# A nanobody against an NlpC/P60 domain protein

The target is an NlpC/P60 domain-containing protein from Caudoviricetes, the tailed phages, and the sequence may represent just one domain.

Target sequence: MLSTFSNPLTSRQRAQIRGYAEAAFPSEACGFVLTDGAVVECANTSTVPDQFVISAADTAKYLDDAVASWHSHDDYAALSFADVNASKALNLPYAVWNCASTEIFYYDPRQSAGLLNRPWMYGGYDCYAAVRDWYFQQMGIEMGDYERLYEGEWKQRGFTHFETNFAKEGFVQIPKTAPLERGDVLLFRIRNQYTCNHVAVVENPDANQIYQHLFDRLSGVMPYSGYFRDNTYMVVRREG

Starting nanobody: EVQLVESGGGLVQAGGSLRLSCVASGIDFDLDFAAWYRQPPGNERDWVATIWNGETDYADSVKGRFTVSRDNAKNTLYLQMNSLEPEDTATYYCWDYDKDIWGQGTLVTVSS

The predicted pose of the binder on its target:
Amino acid sequence: MLSTFSNPLTSRQRAQIRGYAEAAFPSEACGFVLTDGAVVECANTSTVPDQFVISAADTAKYLDDAVASWHSHDDYAALSFADVNASKALNLPYAVWNCASTEIFYYDPRQSAGLLNRPWMYGGYDCYAAVRDWYFQQMGIEMGDYERLYEGEWKQRGFTHFETNFAKEGFVQIPKTAPLERGDVLLFRIRNQYTCNHVAVVENPDANQIYQHLFDRLSGVMPYSGYFRDNTYMVVRREG
Amino acid sequence: EVQLVESGGGLVQAGGSLRLSCVASGIDFDLDFAAWYRQPPGNERDWVATIWNGETDYADSVKGRFTVSRDNAKNTLYLQMNSLEPEDTATYYCWDYDKDIWGQGTLVTVSS
Repeated sequence: MLSTFSNPLTSRQRAQIRGYAEAAFPSEACGFVLTDGAVVECANTSTVPDQFVISAADTAKYLDDAVASWHSHDDYAALSFADVNASKALNLPYAVWNCASTEIFYYDPRQSAGLLNRPWMYGGYDCYAAVRDWYFQQMGIEMGDYERLYEGEWKQRGFTHFETNFAKEGFVQIPKTAPLERGDVLLFRIRNQYTCNHVAVVENPDANQIYQHLFDRLSGVMPYSGYFRDNTYMVVRREG
Repeated sequence: EVQLVESGGGLVQAGGSLRLSCVASGIDFDLDFAAWYRQPPGNERDWVATIWNGETDYADSVKGRFTVSRDNAKNTLYLQMNSLEPEDTATYYCWDYDKDIWGQGTLVTVSS
């Protein structure tokens, strides 16, 4: 049974973040959520209006006890690509309070994050990350994280070099007519594209089910049916 | 409750045209990732056409002859079928990705 994604922040913690964000508006507020449940605010030392910087001193003070970093945006943007990359670099969940929408967004970069119902977040929760984390949780295999193309290019060229990346992870091409096995990876050319632009993993071959994370959708288990079957470019299987 | 209801099927001579409709009903329902499938008599259900956030895609057997479109105001998916061939004879179903639901189907018969 695949785990379900959830935002673990409590209503009290969300209210605390909101309070700090509103007090700092129009500047960005920032800080940490600690293991004991405390929400701490750090000084934003950025000299750029639409950015935040936590000092080295505050980072040293709090990071070892942090379960998440948080900050606020004064526009409609959720986590930016830069936020996702920073979260990944620290291996630390990020939460973003959006002052305009009055919503909180949560990203967990760890491969143990819940697989079902992930919100789409370019470079963080996407089709490759779903397959990578499925392999970690279901097979105990750590796969690498690969460069994503700049956001404007990925719709035309795909997120990354999927064929090359899966080959580096020990996958080899198998005939599309071969019986599917759990863990086989399907490479797609969907939405009239000439290059591979989507991937999924076979979750239950007997039930004809795949696990995937489609653009602008929640991640989940879906039938491997007509549209996806007809648009499968390549099937790869891990040797090992 | 969410439902899809297809209509517009019938008997048509080869070379003719039909327009199928799929009306979606339910709270907060839209058809921004939806498809047409067909099931020929005695065969499996085959993918025909997909619309996804305004972009369309077609099975090779229907390209240039069929057009899928969507009317957001009416919450309706259409399939315009031109230059019909006897091989197009099937029950046509609409499907919504997000709800994973199917309509009851509408029968299209193409006579030679």

Residues are numbered sequentially along each chain, not by an antibody scheme. All structures and binding effects are model predictions, and experiments might show otherwise.

The target's site combines a hydrophobic surface (Ile190, Leu214, Met222, Tyr227, Phe228) with the positive charges of Arg191 and Arg217. The starting nanobody meets the former largely with aromatic side chains and the latter with acidic ones. Each design changes the template, the best nanobody so far.

## Glutamate 55 to serine, tyrosine 97 to glutamine, aspartate 98 to threonine

These changes render the nanobody less sticky toward the target in the model. In the template, Glu55 of CDR2 forms a salt bridge with target Arg191, as Asp98 of CDR3 does with Arg217. The binder's Tyr97 hydrogen-bonds to target Gln212 and lies against Leu214, Arg217, Met222 and Phe228. The variant gives up both the charges and the ring and finds no reliable pose, but the losses cannot be weighed separately.

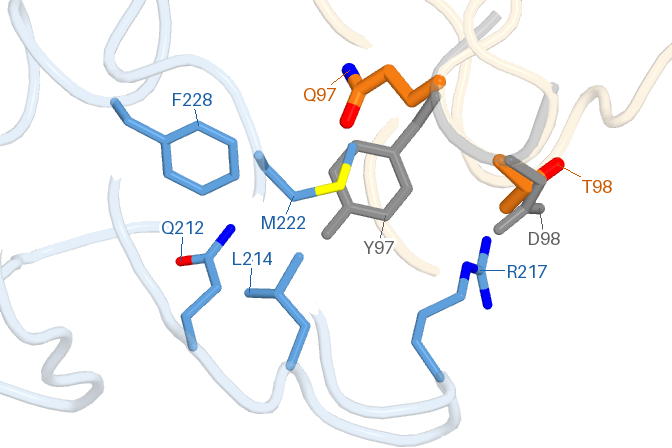
Tyrosine 97 to glutamine and aspartate 98 to threonine are overlaid on the earlier pose near Leu214, Arg217 and Phe228, with old side chains gray, new ones orange and target residues blue. Here and below, any dashes link polar atoms that lie close in one sampled model; the description keeps to bonds found in a majority of the models.

## Asparagine 53 to tryptophan

Modeling suggests that the nanobody loses affinity. Its Asn53, in CDR2, only grazes target Arg191, Phe215, Asp216 and Arg217. With tryptophan the placement becomes uncertain, perhaps because the bulky indole is hard to accommodate here.

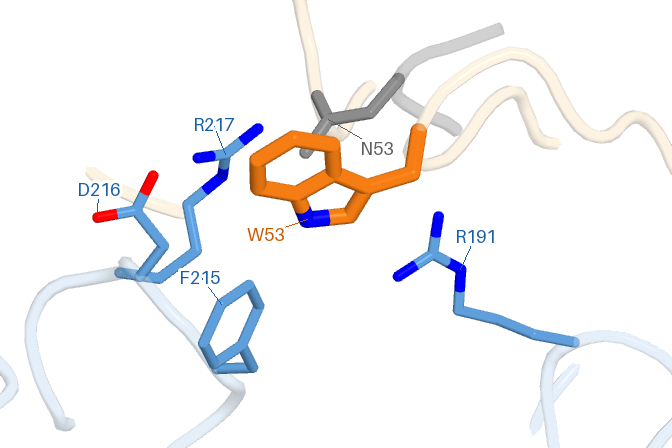
Asparagine 53 to tryptophan is shown with target Arg191, Phe215, Asp216 and Arg217.

## Phenylalanine 33 to tryptophan, tyrosine 97 to tryptophan, aspartate 98 to glutamate

Introducing these changes is expected to lower binding. The binder's Phe33, in CDR1, shares target Leu214 and Arg217 with Tyr97. Enlarging both rings while lengthening the nearby acid may crowd this patch, although no dependable pose emerges to confirm it.

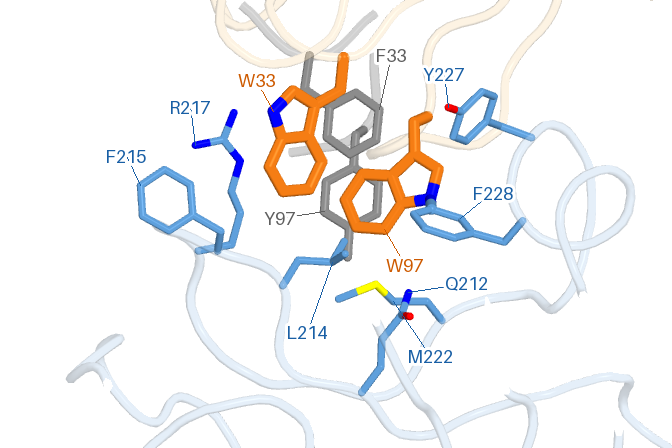
Phenylalanine 33 and tyrosine 97, each changed to tryptophan, appear with target Leu214, Arg217 and Phe228.

## Phenylalanine 33 to glutamine, aspartate 57 to tyrosine, aspartate 98 to glutamate

This combination hurts predicted binding. It makes the ring facing target Leu214 a polar amide, lengthens the acid paired with Arg217, and puts a large aromatic where CDR2's Asp57 rests on target Tyr227. The model cannot settle on a pose, and any of the changes could be responsible.

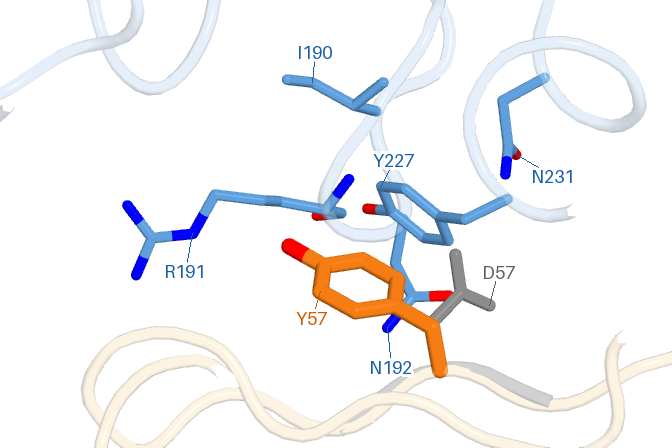
Aspartate 57 to tyrosine is overlaid on the earlier pose near target Ile190, Arg191, Asn192 and Tyr227.

## Asparagine 53 to serine

This variant is predicted to be better able to bind, and it becomes the template. Where asparagine brushed several target residues, serine lightly touches only Arg191. No added contact at this position explains the gain. Given the tryptophan result, a small side chain may simply let CDR2 sit more comfortably.

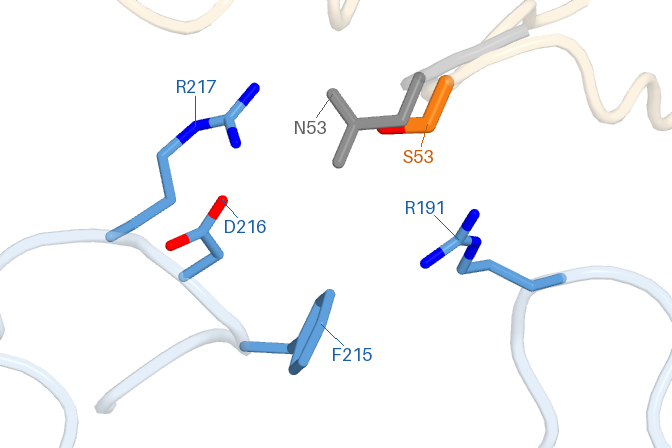
Asparagine 53 to serine is shown with target Arg191, Phe215, Asp216 and Arg217.

## Aspartate 32 to leucine, phenylalanine 33 to methionine, threonine 50 to tyrosine

This design is probably far looser than the template, by the model's estimate. Leucine cannot keep the salt bridge from CDR1's Asp32 to target Arg217. Methionine replaces a ring that now lies against target Tyr227 and Phe228, while tyrosine adds bulk where CDR2's Thr50 already meets Tyr227. Without a trustworthy pose, the cause remains unresolved.

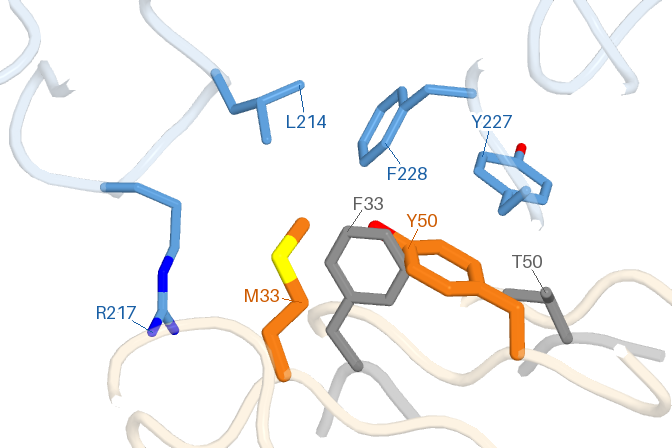
Phenylalanine 33 to methionine and threonine 50 to tyrosine appear with target Leu214, Arg217, Tyr227 and Phe228.

## Aspartate 98 to serine

Serine makes the nanobody less sticky in the prediction, and its position on the target becomes unclear. Losing the salt bridge to target Arg217 is a likely reason. Charge may not be the whole requirement, since glutamate also appears in poorer designs, though only alongside other changes.

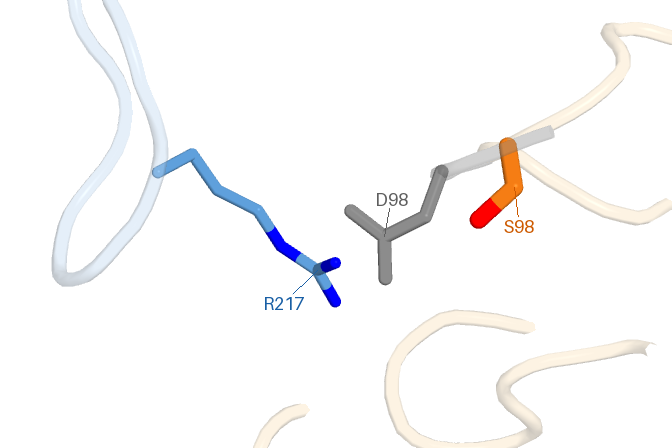
Aspartate 98 to serine is shown beside target Arg217.

## Aspartate 32 to phenylalanine, serine 53 to aspartate, aspartate 57 to glutamate

Modeling indicates a loss of affinity. The binder again gives up an acid paired with target Arg217, while larger side chains face Arg191 and Tyr227. No convincing pose remains to tell these effects apart.

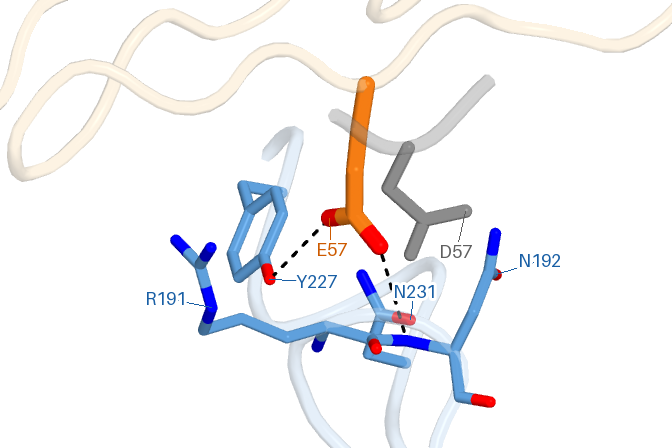
Aspartate 57 to glutamate is shown with target Arg191, Asn192, Tyr227 and Asn231.

## Aspartate 28 to threonine, phenylalanine 29 to tyrosine, aspartate 30 to arginine

Introducing these CDR1 changes is expected to raise binding greatly, and the design becomes the template. None of the original residues contacts the target steadily. Now the pose shifts, and Thr28 nestles against target Glu22, Phe25 and Cys99, while Tyr29 skims Tyr76, Cys99 and Ala100. The binder's Arg30 lies on target Phe25 and hydrogen-bonds to the backbone of Asp74, and its own backbone bonds to Tyr76.

Elsewhere, binder Asp32 gains contact with target Tyr76, Trp47 with Asn231, and Trp52 with Phe215. Glu55 loses its salt bridge to target Arg191 but still rests against it. Exchanging acids for a neutral and a basic residue plausibly suits a patch bearing Glu22 and Asp74, although the gain belongs to the changes as a group.

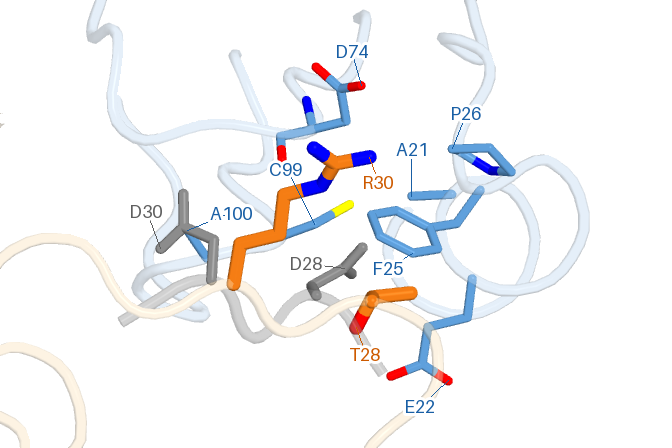
Aspartate 28 to threonine and aspartate 30 to arginine appear near target Glu22, Phe25, Asp74 and Cys99, with the old binder overlaid on the new pose.

## Glutamate 55 to aspartate

This change badly hurts predicted binding and leaves the pose undetermined. Aspartate keeps the charge but is one methylene shorter, which suggests that the binder needs glutamate's reach to lie against target Arg191.

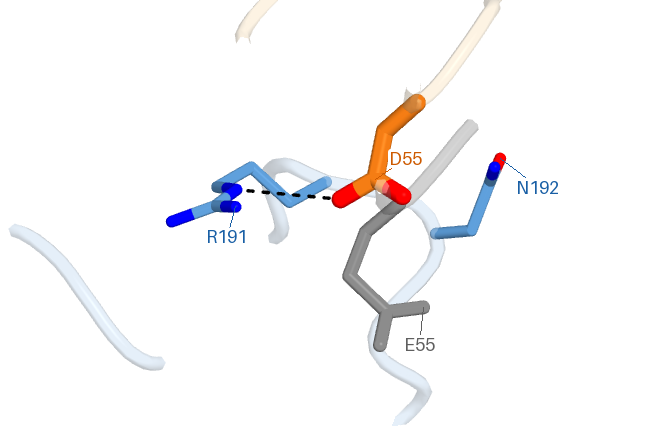
Glutamate 55 to aspartate is shown with target Arg191 and Asn192.

## Isoleucine 27 to methionine, arginine 30 to valine, serine 53 to glutamine

This variant is computed to be much less able to bind. In CDR1, Met27 loses isoleucine's faint touch on target Phe25, and Val30 keeps none of arginine's contacts. Gln53 meets target Phe215 and hydrogen-bonds to Asp216, whereas serine's backbone bonded to Arg191.

The pose moves, bringing binder Phe33 onto target Leu214 and Asp100 onto Pro223. However, Thr28 leaves target Phe25 and Cys99, and Asp32 leaves Tyr76. The new contacts apparently cannot offset those that CDR1 loses.

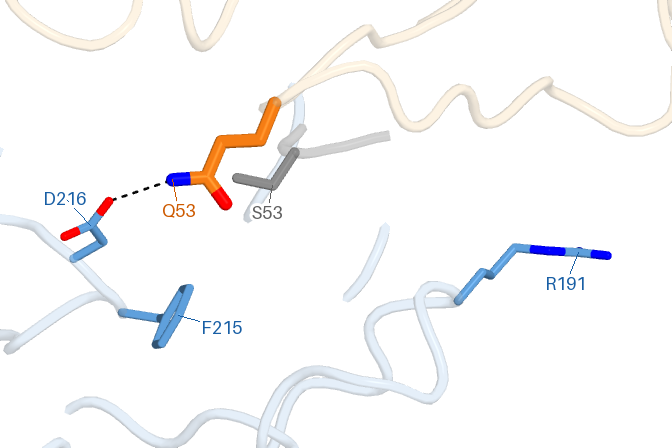
Serine 53 to glutamine is shown with target Arg191, Phe215 and Asp216.

## Arginine 30 to histidine

The prediction is a much looser complex. Histidine, shorter and mostly uncharged, makes no lasting contact where arginine engaged target Phe25, Asp74 and Tyr76. The pose shifts again: binder Phe33 gains target Leu214, while Thr28 and Asp32 lose the same contacts as in the valine design. Because this change stands alone, it suggests that Arg30 anchors the surrounding loop.

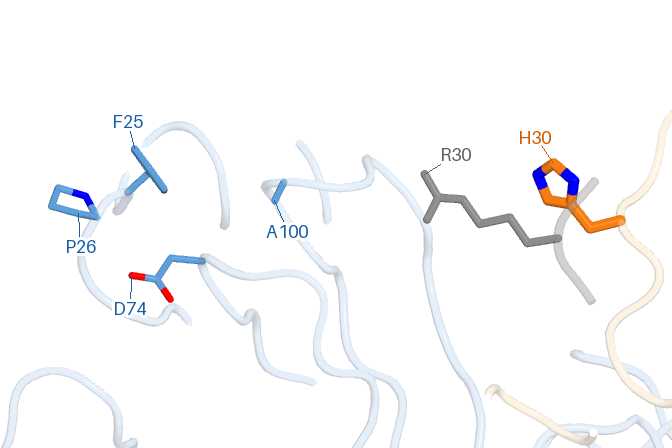
Arginine 30 to histidine is shown with target Phe25, Pro26, Asp74 and Ala100.

## Leucine 31 to tryptophan, glutamate 55 to aspartate, aspartate 57 to glutamate

These changes render the modeled nanobody far less sticky, with no clear placement. Its Leu31, in CDR1, only brushes target Tyr76. Its Asp57 sits against target Ile190 and Tyr227, hydrogen-bonding to Tyr227 and the backbones of Arg191 and Asn192, an arrangement that a longer acid might disturb. Yet Asp55 is very costly on its own, so the other changes cannot be judged.

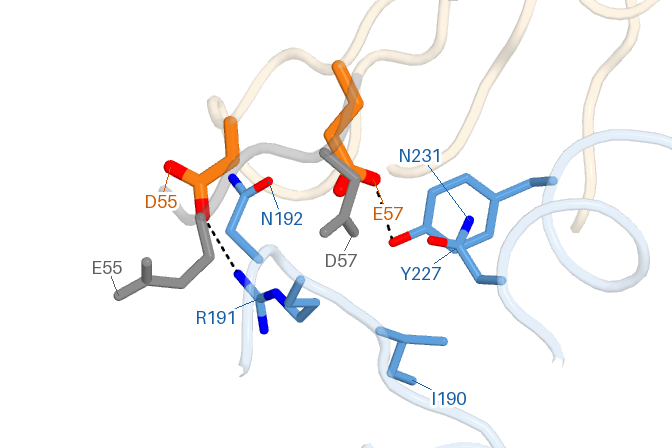
Aspartate 57 to glutamate and glutamate 55 to aspartate appear with target Ile190, Arg191, Asn192 and Tyr227.

## Aspartate 98 to glycine

Modeling suggests a sharp loss of affinity, and no pose is well supported. The binder's Asp98 now lies against target Tyr76 as well as pairing with Arg217. Glycine can do neither and may also make CDR3 more flexible.

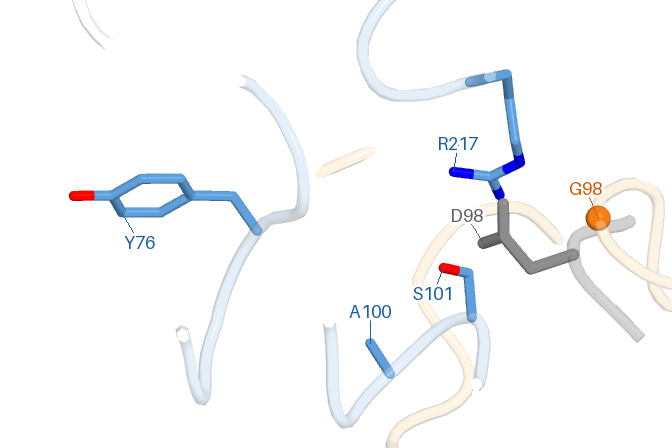
Aspartate 98 to glycine is shown with target Tyr76, Ala100, Ser101 and Arg217.

## What the predictions favor

The best design combines asparagine 53 to serine with aspartate 28 to threonine, phenylalanine 29 to tyrosine and aspartate 30 to arginine. It is predicted to bind far better than the starting nanobody, with moderate confidence in its interface.

Final nanobody: EVQLVESGGGLVQAGGSLRLSCVASGITYRLDFAAWYRQPPGNERDWVATIWSGETDYADSVKGRFTVSRDNAKNTLYLQMNSLEPEDTATYYCWDYDKDIWGQGTLVTVSS

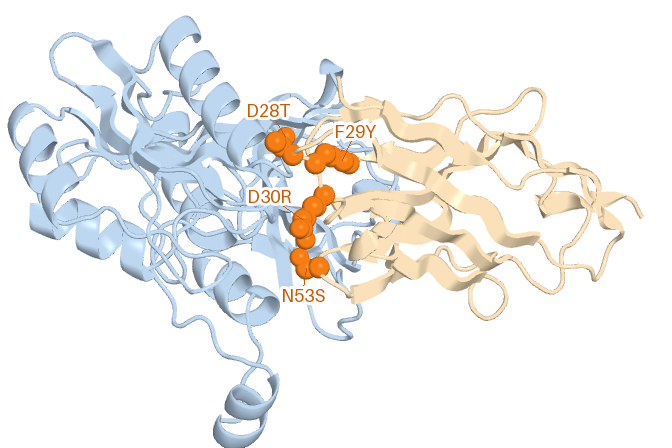
The final complex has the target in pale blue, the binder in pale orange and the changed side chains as orange spheres.

Single changes give the clearest guidance. The predictions favor a long, basic arginine at binder position 30 for the target's Phe25 and Asp74 patch, a small serine at 53, glutamate at 55 against target Arg191, and aspartate at 98 against Arg217.

Other preferences rest on contacts and combined changes. Binder Thr28 fits beside target Phe25, Asp32 pairs with Arg217, and Asp57 bonds to the Arg191–Asn192 backbone. The aromatics Phe33, Trp52 and Tyr97 cover the hydrophobic surface, while framework Tyr37 and Trp47, never varied, meet target Gly226 and Tyr227.

The predictions disfavor neutralizing the acids that face target Arg217, shortening binder residues 30 or 55, and adding bulk at 53. Even a change that keeps the charge can be costly when it alters the reach.